# Recognizing a mixed surface on a metallo-hydrolase

Nonpolar side chains gain from being covered, while charged groups and exposed backbone lose their water when a partner arrives and need something in return. This site, on an MBL fold metallo-hydrolase from an unclassified Mesosutterella, poses both problems. Its helices present P90, L91, W92 and the small residues A96, A97 and A98. Its loops carry the nonpolar W12, F60, L94, L167 and P168 alongside the charged R164 and D166. All structures and outcomes here are computational predictions, and none has been confirmed by experiment.

Target sequence: MNRIEAFTLTDWIPTNCYFLGNEKGEGLLIDPGAEPGRLLAELEKQGLRPLAIAITHGHFDHIGAVPELLEALQVPVFIRDEGRRYLENPLWNLSAAAGSPMTLKSPLIRYFEAGAEIVPPGAPDLTLETIPAPGHTADGTVFYSKNDGAAFVGDTIFRGSVGRTDLPGGSSAALLETLRQLLRKLPQDTRLFCGHGEPTTLSRELPGLSAMIES

Starting binder, a 90-residue miniprotein: MIEVNKDLPAELGKDSDGNEILYLLAIAVDTDEDGDRIARVAVAPMDEDPDDYEVYEISADDVDLDSDELDEEFADKVEDIVVDFLRRRR

In silico complex, binder last:
């Protein structure tokens, strides 16, 4: 039975990191945005072993721990191909405005194209479907686990709201199309694990999302 | 954070070939060590050089963090920053 663990990590703002793991404690680490030392200690304490890192979008508060984690874990990092610009440019990833500019380059980064699946090394039962989710950023991606009825939505959907679209690479038109696609593709009982705040379900958000789409 | 594309004086709003000058803008509001609100205004040309940006700090005491619209005085300060940035690159 797979499990989902959440770690709220804070540098600039509280940001949710998730671990999707199998019964062996092997899994995917999603959006490790800050506090790499605390995160590594908690993973070890719980016997959780990341096989890969997956990034919903390249804003600094979702990638901030990756440099130290790559050094410690030496695992692949999966991000959408449009995410390269975010990883490599402090203005695009917002770290310049946050006051602590950062970039991320590594041979361990695996850029995937739209429609790819993420297959963790040695753990195909943890495969994630990737759904393009531009809007908040151009590289936005929803990671969907059909086996677990769960989607990691980054900053596309929050409990009671949606991501802003006025930052570099954002587009309100793209967000609305993303919302239409998510409503079409995901079962309504899908659990949504958000980049910030509490988890929700697609059914709980459906009235608000439908109103946005039709307005 | 707000991307701003404002009308500029004709000679600053277009390059020597007559093309519109584009830029990237990101604004973050923070609290300094004294508890005062500041805004960091990060600006870059639309090219792809990751090192070609500047960051300016200005007061954000009157900025409404919950609003999608900037106060007019703050927006004018941001415009002055962008104009100065673009002027220095001609």
């Amino acid at each position: 039975m797979n499990r989902i663990e959440a770690f709220t990590l804070t540098d600039w703002i509280p940001t949710n990191c998730y671990f999707l793991g199998n019964e062996k404690g092997e899994g995917l680490l999603i959006d490790p945005g800050a506090e790499p030392g605390r995160l590594l200690a908690e993973l070890e304490k719980q016997g959780l072993r990341p096989l890969a890192i997956a990034i919903t979008h390249g804003h600094f508060d979702h990638i901030g721990a990756v440099p130290e984690l790559l050094e410690a874990l030496q695992v692949p990092v999966f991000i959408r191909d449009e995410g390269r610009r975010y990883l490599e440019n402090p203005l695009w990833n917002l770290s310049a405005a946050a006051g602590s500019p950062m970039t991320l380059k590594s041979p361990l980064i695996r850029y995937f194209e739209a429609g790819a699946e993420i297959v963790p090394p040695g753990a195909p039962d943890l495969t994630l479907e990737t759904i393009p989710a531009p809007g908040h950023t151009a590289d936005g991606t929803v990671f969907y686990s059909k086996n677990d009825g769960a989607a990691f939505v980054g900053d596309t959907i929050f409990r009671g709201s949606v991501g802003r679209t006025d930052l570099p690479g954002g587009s309100s038109a793209a967000l609305l199309e993303t919302l239409r696609q998510l409503l079409r593709k995901l079962p309504q009982d899908t659990r949504l694990f958000c980049g910030h705040g509490e988890p929700t379900t697609l059914s709980r958000e459906l009235p608000g999302l439908s109103a946005m789409i039709e307005s | 954070m707000i991307e701003v594309n404002k009308d500029l004086p004709a000679e600053l709003g277009k390059d020597s070939d007559g093309n519109e000058i584009l830029y990237l803008l990101a604004i973050a509001v923070d609290t300094d060590e004294d508890g005062d609100r500041i805004a960091r205004v990060a600006v870059a040309p639309m090219d792809e050089d990751p090192d070609d940006y500047e960051v300016y700090e200005i007061s954000a005491d009157d900025v409404d963090l919950d609003s999608d619209e900037l106060d007019e005085e703050f927006a004018d300060k941001v415009e002055d920053i962008v104009v100065d940035f673009l002027r220095r690159r001609r």

The binder meets the site with a sheet and nearby loops. Its first strand supplies L24, A26, A28 and D30, its second R40 and A42, and its third V55. Every mutation is in the binder, and each step is compared with the working design, the best one up to that point.

## Step 1: A44E+P50I+V55A

A44, on the second strand, grazes the target's L91. The loop residue P50 rests on target N89, and V55 on target A96. The combination appears, in the prediction, to impair binding severely and is dropped. No reliable bound arrangement emerges. A charge beside a leucine, a loosened loop or thinner cover for A96 could each contribute.

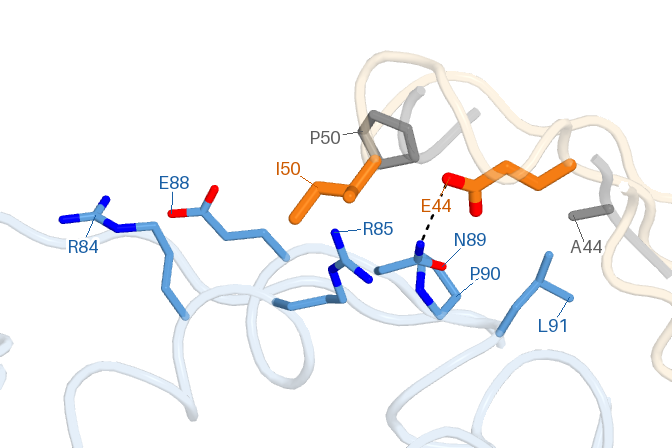
P50I and A44E near target E88, N89, P90 and L91, with old side chains in gray, new ones in orange and target residues in blue. In every panel, a dashed line is a polar contact in that particular model; the text counts only contacts that most of the models share.

## Step 2: L24W+A42M+Y53L

L24 lies against the target's L91 and W92, A42 against its L91 and A97, and the loop residue Y53 against its P90, L91 and A96. Assuming the binder acquires these mutations, the complex is expected to be far less stable, so they are set aside. The model cannot place the variant with confidence. Enlarging two residues around L91 may crowd it, while leucine lacks tyrosine's broad face.

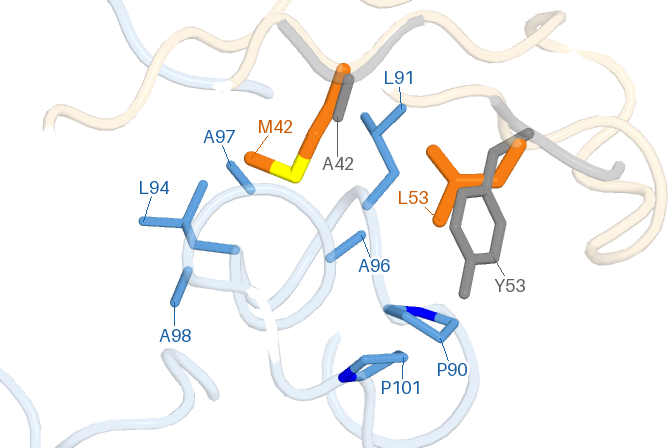
Y53L and A42M near target P90, L91, A96 and A97, with the variant overlaid on the earlier design's pose.

## Step 3: L24F+D30N+R40K

L24 covers target L91 and W92, and D30 touches target W12. R40 runs along the target's A97, A98 and G99, hydrogen bonding to the A98 backbone. It seems from the model that this set is strongly unfavorable to binding, and the starting design stays. The pose becomes uncertain. Lysine keeps arginine's charge without its flat, branched hydrogen-bond donor, though the other mutations could equally be responsible.

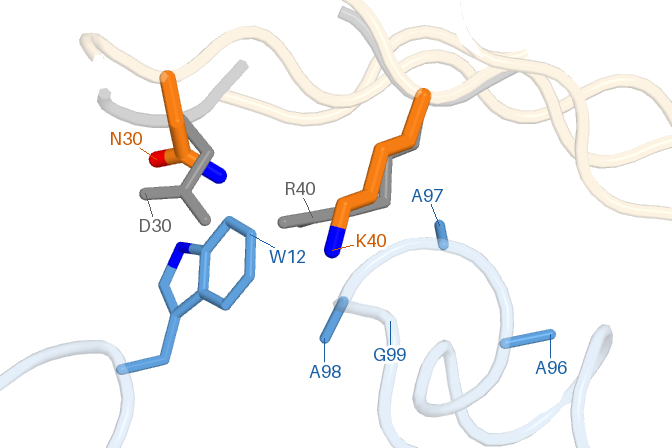
R40K and D30N near target W12, A97, A98 and G99.

## Step 4: E3F

E3, in the binder's N-terminal loop, only brushes the target's D166, another acid. As far as predicted binding goes, E3F is highly beneficial, and it enters the working design.

F3 settles against the target's W12, F60, L94 and A98, and its backbone hydrogen bonds to target R164. Binder M1 also reaches W12 and A98, with a backbone hydrogen bond to W12, while binder A28 leaves W12. The ring probably fills a nonpolar hollow that glutamate cannot use, positioning the neighboring backbone for polar contacts.

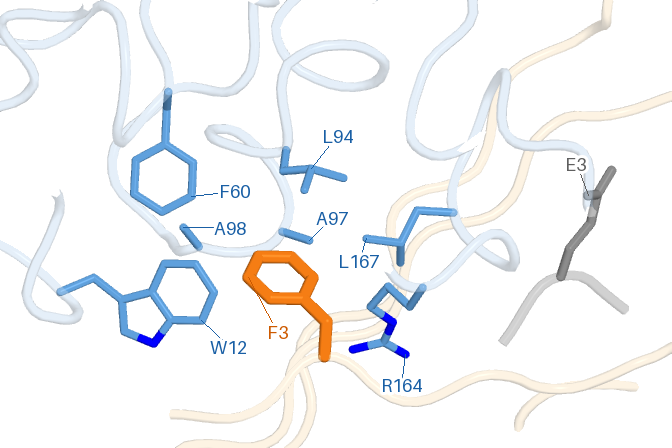
E3F near target W12, F60, L94, A98 and R164, with the old binder overlaid on the new pose.

## Step 5: A28S+R40I+V43H+E48N

A28 touches target A97, and R40 now hydrogen bonds to the backbone of target A97 and A98. V43, on the second strand, skims target L91, while the loop residue E48 forms a salt bridge with target R85. The predicted effect is very unfavorable for binding, and the set is discarded. No dependable pose remains. Isoleucine's side chain cannot replace arginine's hydrogen bonds, but that is only one possible cause.

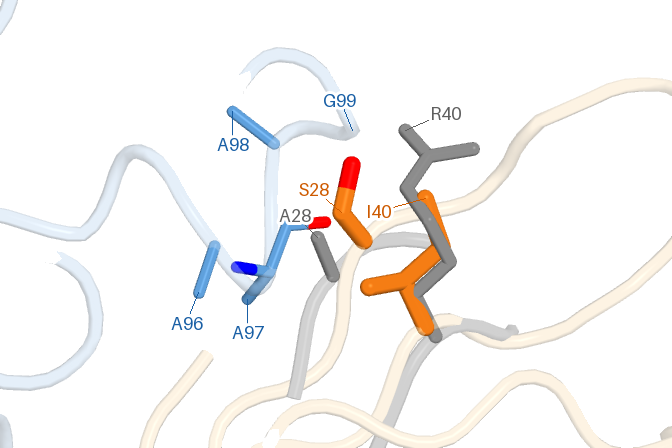
R40I and A28S near target A96 through G99, with the variant overlaid on the earlier design's pose.

## Step 6: L22P+A26V+P45L+Y56H

A26 touches the target's P168. L22 in a loop, P45 on the second strand and Y56 on the third make no lasting target contact. Together the mutations appear to improve predicted binding, and all are carried forward.

V26 keeps P168 and adds target L94 and A97, while binder A44 closes onto target L91. The other new residues stay clear of the target. Valine suits a strand and plausibly fills spare nonpolar space, although its share of the gain is not isolated.

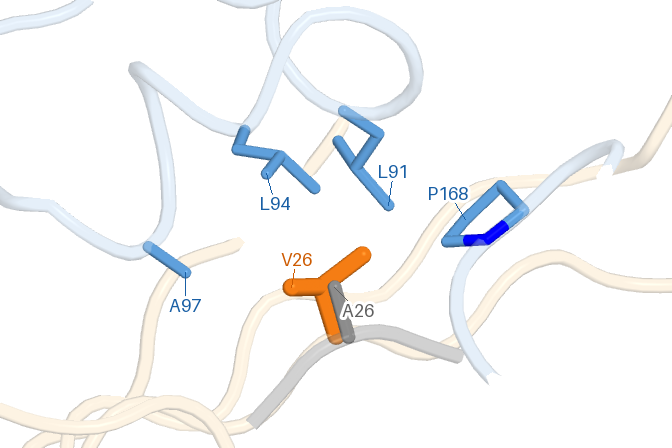
A26V among target L91, L94, A97 and P168.

## Step 7: G13T+E48G+E73D

The binder's G13 and E48 lie in loops and its E73 in a helix, and none holds a steady target contact in the working design. With these mutations, the complex is expected to be more stable, so all are kept. The new residues likewise stay off the target. Binder V26 gains target L91 and binder A42 loses target A96, but these shifts do not clearly explain the improvement.

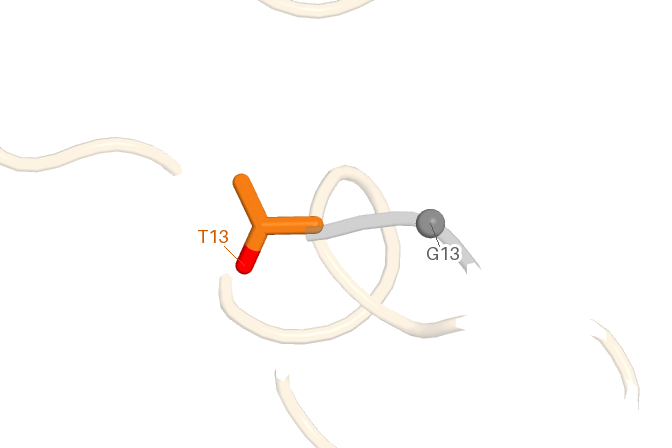
G13T, with the old binder overlaid on the new pose and no target residue close enough to be drawn.

## Step 8: F3N+L24M+A28W+P50N

F3 sits against target W12, F60 and L94, and L24 against target L91, W92 and P168. A28 meets target A97, and P50 meets target N89. The model suggests that this set is strongly unfavorable to binding, and it is dropped. The variant has no trustworthy placement. Asparagine is a poor substitute for a buried ring, and tryptophan may not fit where alanine did.

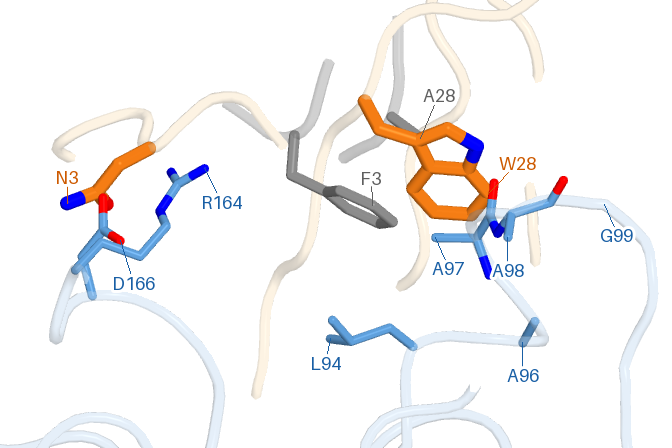
F3N and A28W near target L94, A97, A98 and R164, with the variant overlaid on the earlier design's pose.

## Step 9: M1L+V26L+V55N

M1 lies against target W12 and A98, V26 among target L91, L94, A97 and P168, and V55 against target A96. For predicted binding, the combination is highly detrimental and is not kept.

L1 adds target I13 but lacks the backbone hydrogen bond to W12. L26 keeps valine's partners, and N55 hydrogen bonds to the A96 backbone. Elsewhere, binder F3 loses W12 and binder R40 loses its hydrogen bond to A97. The larger residue at 26 may displace the sheet, but the mutations cannot be separated.

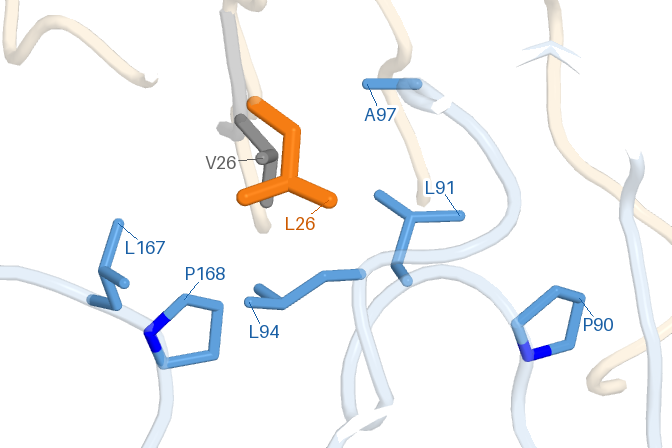
V26L among target L91, L94, A97 and P168.

## Step 10: Y53W

Y53 spreads across the target's P90, L91 and A96. The computed effect of Y53W is about neutral for binding, so tyrosine stays. W53 keeps those partners and reaches target P101, and binder A42 regains A96, while binder P50 loses target N89. Either ring seems able to cover this patch, with gains and losses perhaps cancelling.

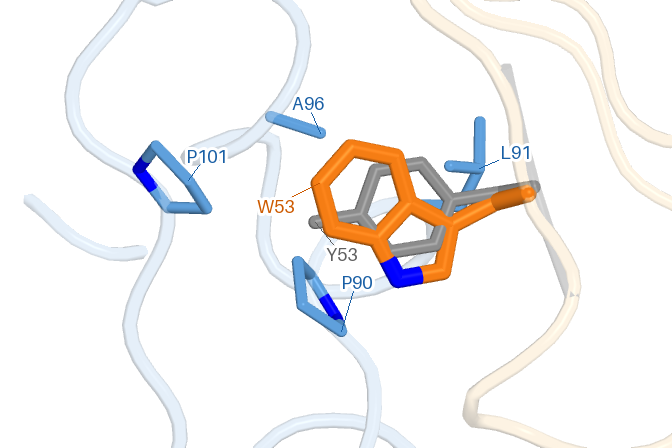
Y53W beside target P90, L91, A96 and P101.

## Step 11: L24I

L24 contacts the target's L91, W92 and P168. L24I appears to have essentially no effect on predicted binding, and leucine is retained. I24 meets the same partners, and binder M46 picks up W92. At this size, nonpolar character probably matters more than where the side chain branches.

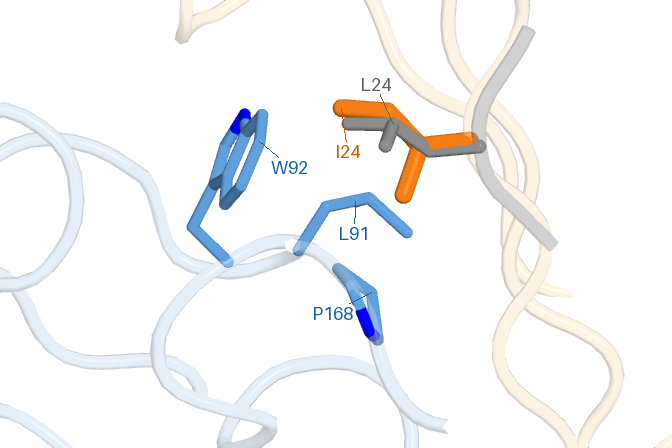
L24I beside target L91, W92 and P168.

## Step 12: R40F

R40 lies along target A97, A98 and G99, hydrogen bonding to the backbone of both alanines. If the binder acquires R40F, the complex is predicted to be less stable, so arginine stays. F40 only grazes A97, and a new contact between binder M46 and target W92 does not compensate. The end of this target helix likely offers exposed carbonyl oxygens, which arginine can satisfy and a phenyl ring cannot.

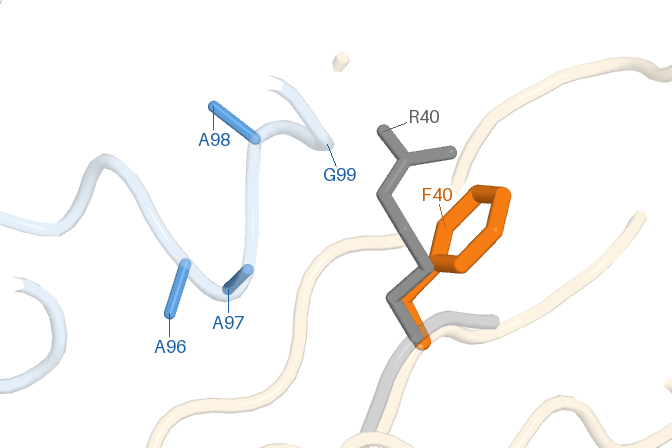
R40F beside target A96, A97, A98 and G99.

## Step 13: F3L+V4A+A42G

F3 occupies the hollow formed by target W12, F60 and L94. Its neighbor V4 brushes target R164, and A42 touches target L91 and A97. This set seems unfavorable to modelled binding and is set aside.

L3 merely skims R164, A4 meets target D166, and G42 hardly reaches L91. Binder I2 takes over L94 and the hydrogen bond to R164, while binder M1 loses its hydrogen bond to W12. The terminal loop apparently slips without the ring, and glycine may also weaken the strand.

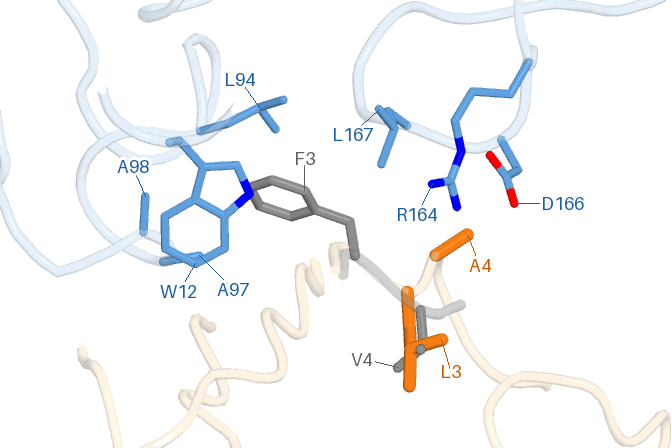
F3L and V4A near target W12, L94, R164 and D166.

## Step 14: F3I+V4M+L24F+A28I

F3 contacts target W12, F60 and L94, with V4 just touching target R164. L24 covers target L91, W92 and P168, and A28 meets target A97. Where predicted binding is concerned, the combination is highly detrimental and is dropped.

I3 keeps W12 and the hydrogen bond to R164 and touches target L167, but misses F60 and L94. M4 has no lasting contact, F24 keeps leucine's partners, and I28 adds W12 and target A98. Binder M1 loses its hydrogen bond and binder V26 loses L91. Extra bulk on the sheet seemingly cannot make up for an incompletely filled hollow.

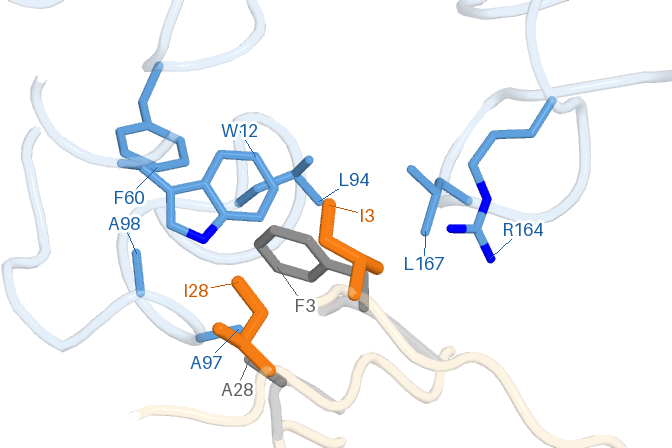
F3I and A28I near target W12, F60, L94, A97 and A98.

## Step 15: F3H+L24V+A28K+P50T

F3 again starts in the target's W12, F60 and L94 hollow. L24 lies over target L91, W92 and P168, A28 on target A97, and P50 on target N89. The predicted effect is very unfavorable for binding, leaving the working design unchanged.

H3 makes only glancing contact with target R164, and binder M1 loses W12 and target A98. V24 keeps its partners, K28 spreads to W12 and A98, and T50 shifts to target E88. Histidine may be too polar for the hollow, and a lysine among nonpolar residues could add to the cost.

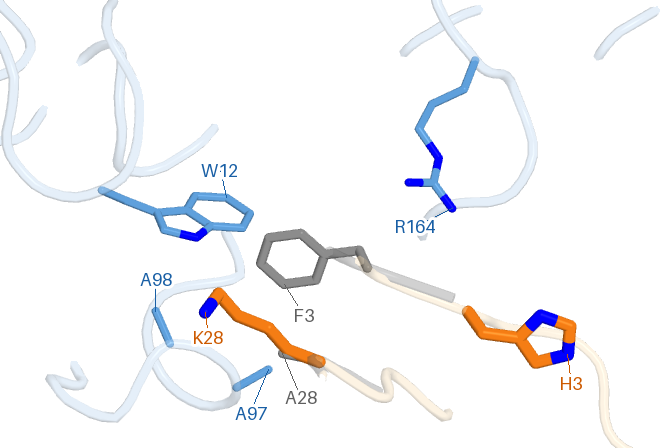
F3H and A28K near target W12, A97, A98 and R164, with the old binder overlaid on the new pose.

## Step 16: F3K+L24M+V26T+M46H

F3 and L24 hold the same contacts as before. V26 sits among target L91, L94, A97 and P168, and the loop residue M46 grazes target W92. These mutations appear to impair modelled binding severely and are discarded.

K3 leaves the hollow, and binder M1 again loses target W12. T26 retains only A97, while M24 keeps leucine's partners and H46 rests on W92. Threonine has nearly valine's shape, so its lost contacts may reflect its hydroxyl or a shift caused by the other mutations.

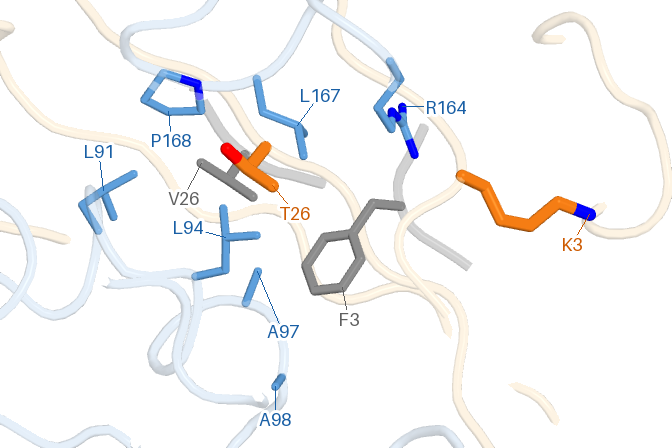
V26T and F3K near target L91, L94, A97, R164 and P168.

## Step 17: F3E

This mutation restores the original glutamate in place of the ring that contacts target W12, F60 and L94. With F3E, the complex is expected to be less stable, so phenylalanine stays. E3 only brushes target R164, binder I2 takes over the backbone hydrogen bond to it, and binder M1 loses W12 and target A98. Even with an arginine nearby, this position evidently favors nonpolar burial over an opposite charge.

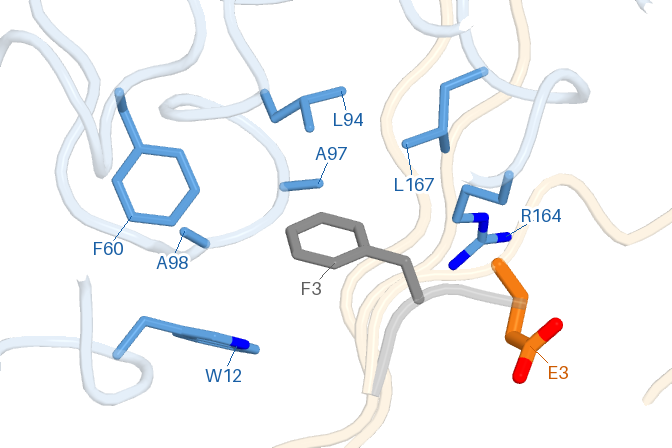
F3E near target W12, F60, L94 and R164.

## Step 18: V26S+R40M+A42E

V26 contacts target L91, L94, A97 and P168, R40 hydrogen bonds to the backbone of target A97 and A98, and A42 touches L91 and A97. The prediction suggests that this set is strongly unfavorable to binding, and it is not kept. No credible pose is found. The mutations may simply invert the needed chemistry, putting polar groups against nonpolar surface and removing a hydrogen-bond donor.

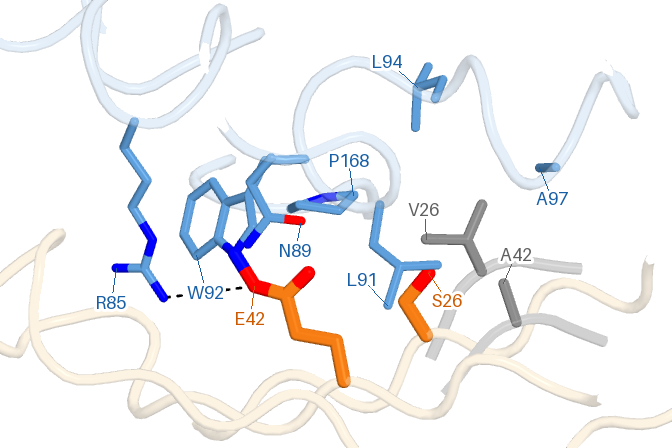
V26S and A42E near target L91, L94, A97 and P168.

## What this target asks of a binder

The best design is that of step 7, carrying E3F+G13T+L22P+A26V+P45L+E48G+Y56H+E73D. It is predicted to bind far better than the start, with a confidently modelled interface.

Final binder: MIFVNKDLPAELTKDSDGNEIPYLLVIAVDTDEDGDRIARVAVALMDGDPDDYEVHEISADDVDLDSDELDEDFADKVEDIVVDFLRRRR

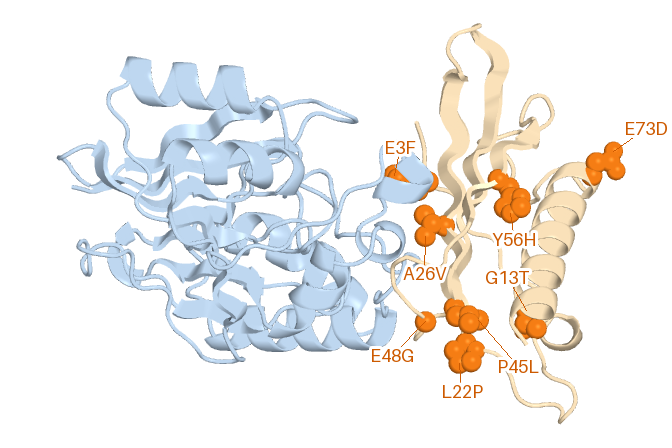
The whole final complex, with the target in pale blue, the binder in pale orange and side chains that differ from the start as orange spheres.

The predictions most clearly favor phenylalanine at binder position 3, against target W12, F60 and L94, with backbone hydrogen bonds from binder M1 to W12 and from F3 to target R164. They also favor arginine at 40, hydrogen bonding to the backbone of target A97 and A98. Around target L91, leucine or isoleucine serves at 24, and tyrosine or tryptophan at 53.

Less certainly, because these positions change only alongside others, the predictions favor valine at 26 and alanine at 28, 42 and 44, with P50 and V55 covering the edge. They argue against losing the ring at 3 or the arginine at 40, and against crowding the sheet or placing polar and charged groups on its nonpolar face.